The target is a protein from Nonlabens that contains a secretion system C-terminal sorting domain. The binding site is a patch of strands and a neighbouring loop, faced by the first two helices of a 67-residue minibinder.

Target sequence: MKILILSFLLGVMGFSSNAIPLEQPTTVHFQLVQKPEKMTLLANPIKDGTLKLSFEHVRSESVNVVIINSLGKRVFESKRSLNNQTQVFDVSSLASGIYFLRVNTDQSNFVKKLIVQ

Starting binder: DEDAELRRRLRILADLFRELRRNNGDEEDVREIAAAFFREFEQEAKRRGDPDELRLFERLFRAVERD

The target's strands present hydrophobic and aromatic residues (I68, I98, Y99, F100, F110, V111) alongside polar N109 and positively charged R102, K112 and K113. Its loop runs through N69, S70, L71, G72 and K73. All structures and binding changes here are predictions, not measurements. Each step makes one or two swaps in the current lead, the best binder so far, and is compared with it.

What does F41W, in helix 2, do to the starting binder? By the model, it makes binding more likely, and the swap is carried forward. F41 rests against target L71. Tryptophan keeps that contact and adds a hydrogen bond to the backbone of target S70. Its ring NH, which phenylalanine lacks, probably suits a loop offering both a greasy side chain and accessible backbone.

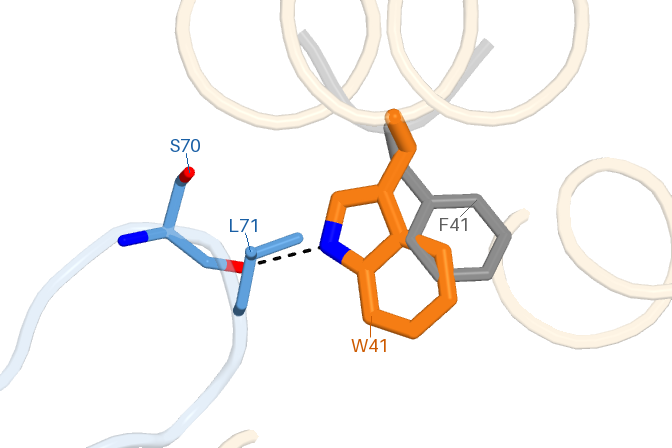
F41W beside target S70 and L71, with the old side chain gray, the new one orange and target residues blue. Each close-up shows one of several predicted models, with close polar atoms joined by dashes; the description keeps to bonds found in a majority of the models.

How do L13M and L16T fare together in helix 1? Predicted binding becomes far less likely, so the current lead stays. L13 lies against target G72 and F100, and L16 against I68, F100, R102 and V111; the variant cannot be placed reliably. Small, polar threonine may cover this patch poorly, but either swap could be responsible.

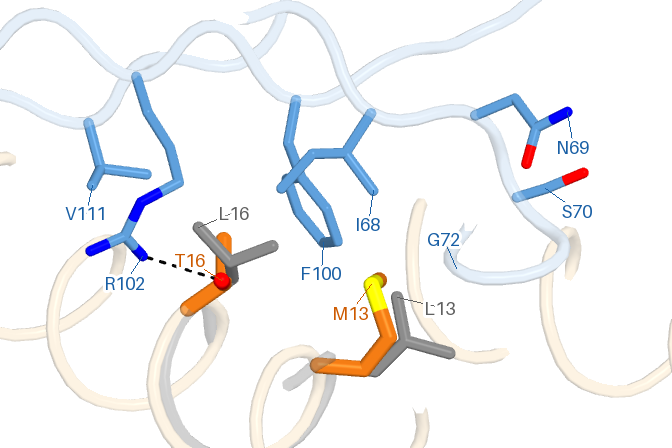
L16T and L13M with target I68, N69, S70, G72, F100, R102 and V111.

What about L13R alone? The model finds this design far less likely to bind, and it is dropped. Leucine's contacts with target G72 and F100 give way to an uncertain placement of the whole binder. A long, charged side chain is probably hard to accommodate in this largely nonpolar spot.

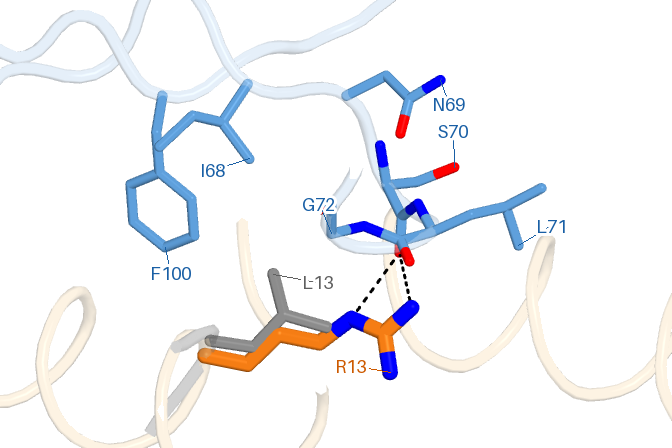
L13R near target I68, F100 and the loop from N69 to G72.

What happens when L13T is paired with N23M? The computed likelihood of binding falls sharply, and neither is kept. T13 only grazes target G72 and F100, and binder E40 loses its hydrogen bond to target S70. M23 settles against target N109, F110 and V111, which N23 hardly reaches. The loss at position 13 plausibly outweighs that added contact, though the swaps are not separated.

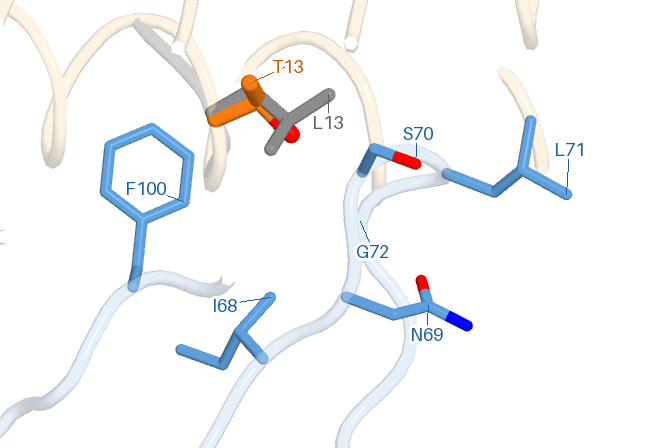
L13T with target G72, F100 and nearby residues.

Where do R9L and R22K take the design? It is far less likely to bind, by the model, and is set aside. R9 lies along target L71, G72 and K73 and hydrogen-bonds to the L71 backbone, while R22 has no consistent partner. The variant has no dependable bound arrangement. Leucine's side chain cannot donate that bond, making R9L the likelier, but unproven, cause.

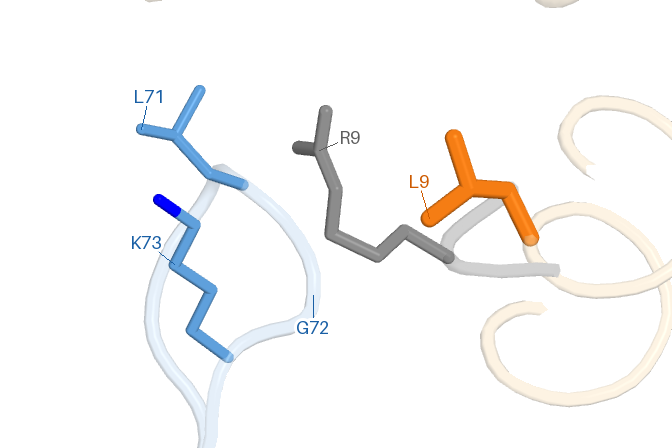
R9L beside target L71, G72 and K73, with the variant laid onto the earlier design's pose.

What follows from F17L with D29N? Binding is predicted to be much less likely, and the current lead stands. Position 17 still meets target F100, but neutral N29 gives up the salt bridge that D29 makes with target K113. The binder also shifts, drawing its L20 off target F100 and its E32 and V33 off— more precisely, its E32 and I33 off— target I98. Both the lost charge and the lost ring may contribute.

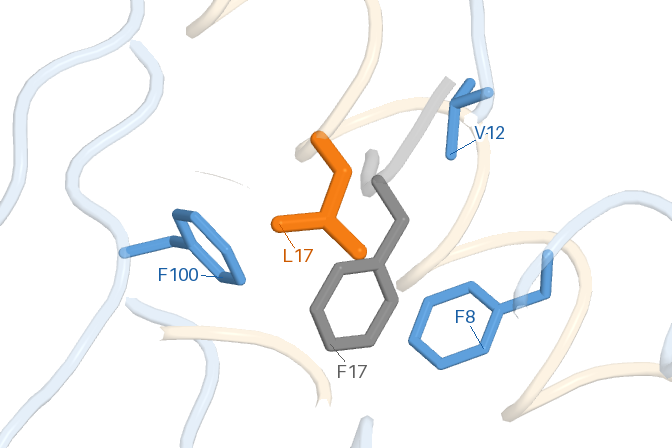
F17L with target F8, V12 and F100, the old binder laid onto the new pose.

How does the binder respond to N23Q and I33V? It becomes more likely to bind in the model, and both swaps join F41W. Where N23 only skims the strand, Q23 hydrogen-bonds to the backbone of target N109 and V111 and leans on F110, although binder E19 loses its bond to N109. V33 keeps isoleucine's contacts with target I98, F100 and K113. Glutamine's extra reach is a plausible explanation, but the gain belongs to the pair.

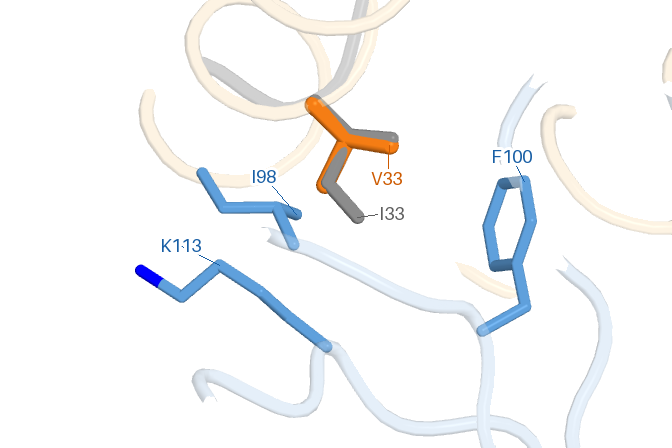
I33V among target I98, F100 and K113.

What comes of E19Q with F37R? The model makes binding far less likely, so both are discarded. F37 spans target N69, S70, I98, Y99 and F100, whereas arginine retains only S70, and binder W41 loses its backbone bond to that serine. Q19 stays on target V111 and adds a hydrogen bond to N109. Removing the ring that bridges loop and strand seems the more probable cause.

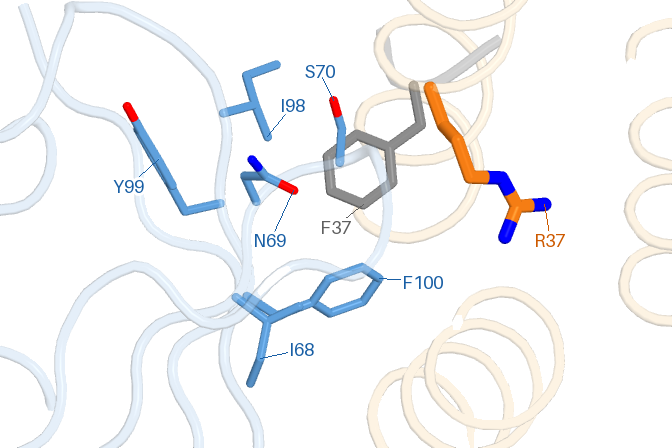
F37R with target I68, N69, S70, I98, Y99 and F100.

What if E19G removes a side chain altogether? The predicted chance of binding is about the same, and the current lead keeps E19. Glutamate rests on target V111, while glycine scarcely reaches it and the binder shifts position. That contact appears dispensable.

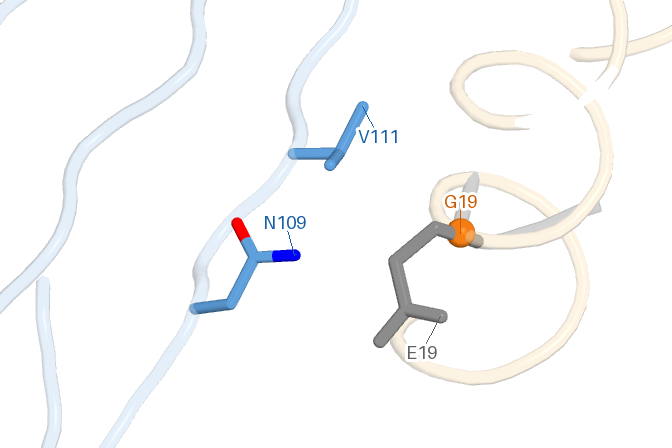
E19G beside target N109 and V111.

Does E40A, in helix 2, make a difference? By the model, binding is about as likely as before, so the swap is not adopted. E40 touches and hydrogen-bonds to target S70; alanine only brushes S70 and L71, while binder E44 gains contact with L71. The hydrogen bond may be worth little because water can satisfy both partners, or the new contact may compensate.

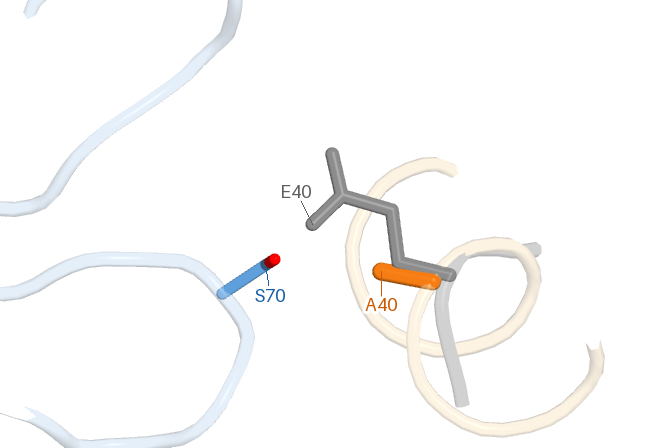
E40A next to target S70.

And E40W at the same position? This leaves the design far less likely to bind in the prediction, and E40 stays. Tryptophan lies against target L71 instead of bonding to S70, and binder R9 loses its hydrogen bond to the L71 backbone. Since alanine is tolerated, added bulk disturbing the fit at the loop is a better explanation than the missing glutamate.

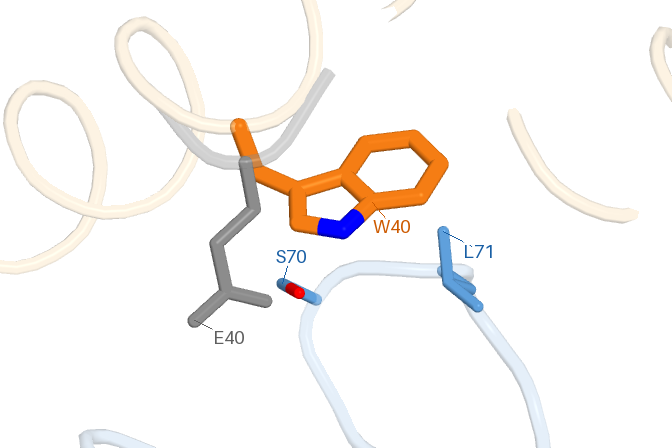
E40W beside target S70 and L71.

What is the effect of N24D in helix 1? Modelled binding is essentially unchanged, as is the current lead. N24 has only glancing contact with target V111 and K112, and aspartate holds no lasting contact at all. Placing a negative charge near a lysine does not by itself make a salt bridge.

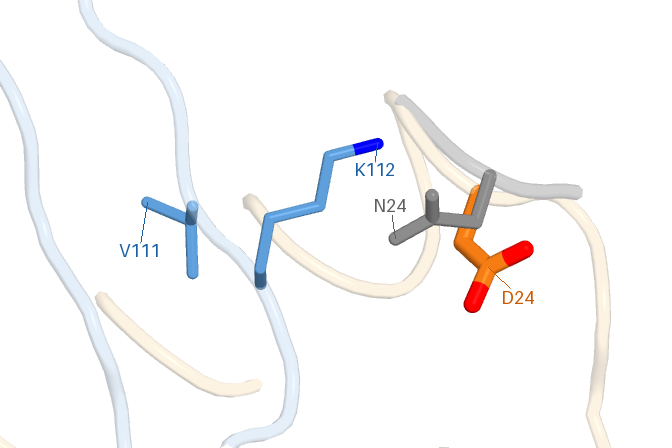
N24D near target V111 and K112.

How does F17Y combine with L20E? The pair is much less likely to bind, by the model, and is rejected. Position 17 still meets target F100, and position 20 still meets F100, V111 and K112. Elsewhere, binder F37 leaves target N69 and Y99, and binder R9 nears the like charge of target K73. Burying a hydroxyl and a carboxylate against hydrophobic residues is probably costly even when contact persists, though their shares are unknown.

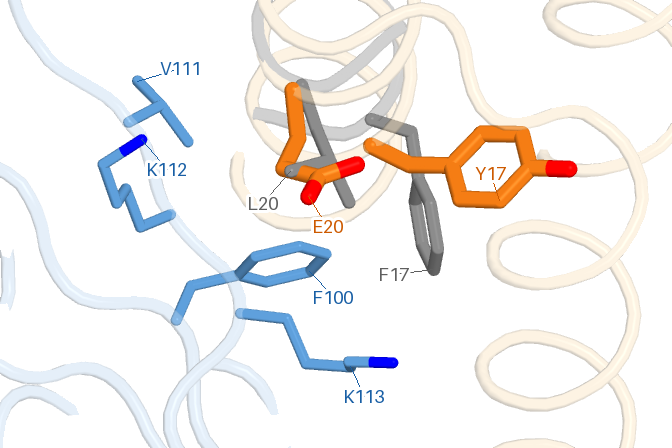
L20E and F17Y with target F100, V111, K112 and K113.

What does E53L do in helix 3? It raises the predicted likelihood of binding and enters the current lead. Neither glutamate nor leucine here makes sustained contact with the target. Binder E44 gains contact with target L71 and binder E40 loses its hydrogen bond to target S70, but these changes do not clearly explain the result. An effect on the binder's own fold is possible.

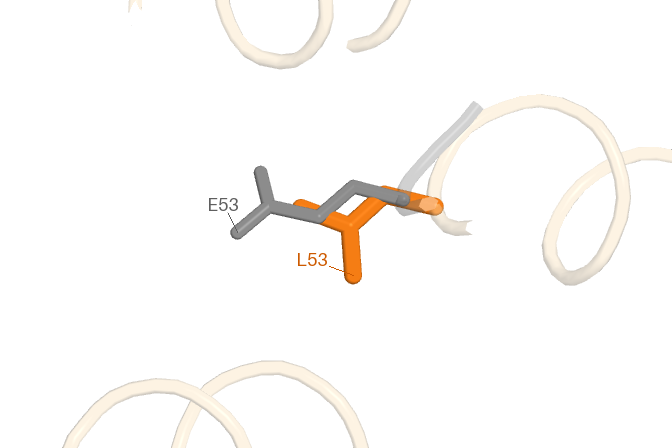
E53L, with no target residue close enough to be drawn.

How do L13M and E19D perform together? The model judges binding less likely, and neither is retained. M13 keeps leucine's contact with target G72 but loses F100. D19 stays against target V111 and adds a hydrogen bond to N109, while binder N24 gains one to target K112. These polar additions may fail to repay the lost hydrophobic contact, though neither swap is tested alone.

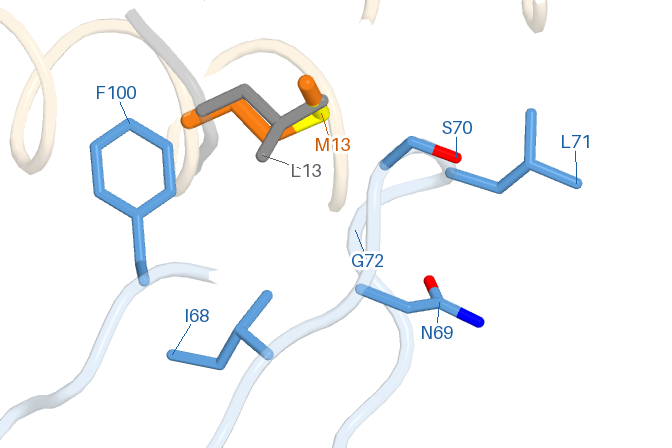
L13M with target I68, N69, S70, L71, G72 and F100.

What about L56E, in helix 3? The design is computed to be about equally likely to bind, and L56 remains. Neither side chain engages the target consistently, which may be why a charge is tolerated here.

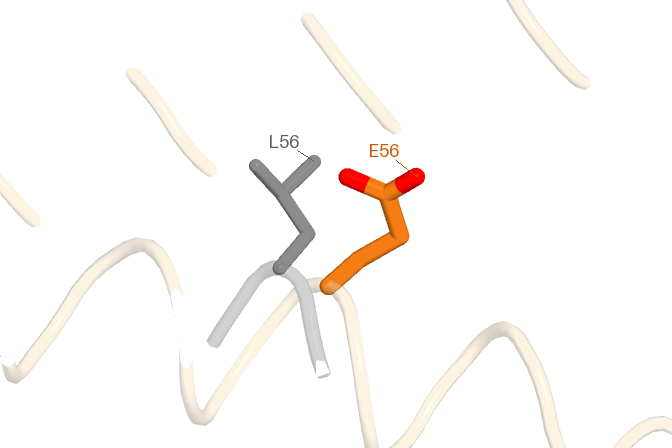
L56E, with no target residue within drawing range.

What does Q43R change in helix 2? Predicted binding holds roughly level, so the current lead keeps Q43. Glutamine has no regular partner on the target and arginine finds none, suggesting that this position contributes little to the interface.

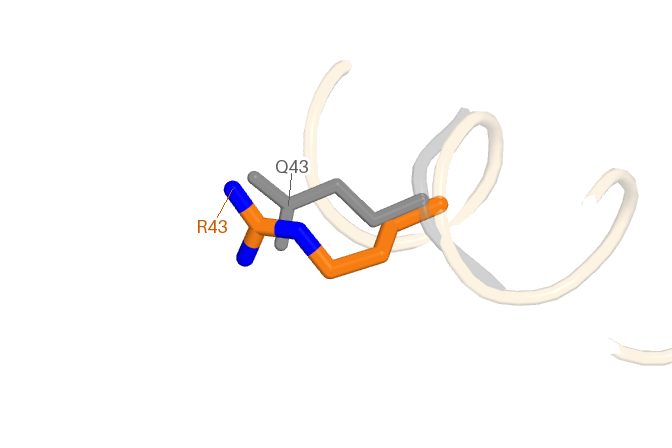
Q43R, with no target residue near enough to show.

The best design overall carries F41W, N23Q, I33V and E53L. By the model, it is far more likely to bind than the starting binder, and its interface is predicted with confidence.

Final binder: DEDAELRRRLRILADLFRELRRQNGDEEDVREVAAAFFREWEQEAKRRGDPDLLRLFERLFRAVERD

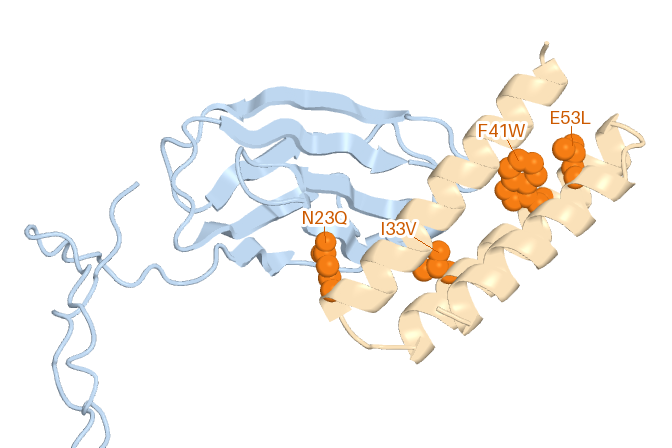
The final complex, with the target pale blue, the binder pale orange and side chains that differ from the start as orange spheres.

The predictions favor a hydrophobic binder face over the target's strands, centred on F100 and extending to I68, I98 and V111. Binder L13, L16, F17, L20, V33 and F37 supply it. Leucine looks best suited to position 13, since every design replacing it fares worse, and an aromatic ring at 37 appears useful for linking strand and loop.

Around that face, the favored design reaches the target's backbone with hydrogen-bond donors: tryptophan at 41 for S70, and glutamine at 23 for N109 and V111. It keeps binder R9 along the loop and acidic D29 and E32 beside target K113. Leucine is also preferred to glutamate at binder position 53, for reasons the contacts leave open.

The model tolerates E19G, N24D, E40A, Q43R and L56E individually, without rewarding them. It argues against tryptophan's bulk at position 40 and against polar or charged side chains in the hydrophobic face. Removing R9 or the charge of D29 also looks unfavorable, although these warnings, like most of those about the face, rest on paired swaps.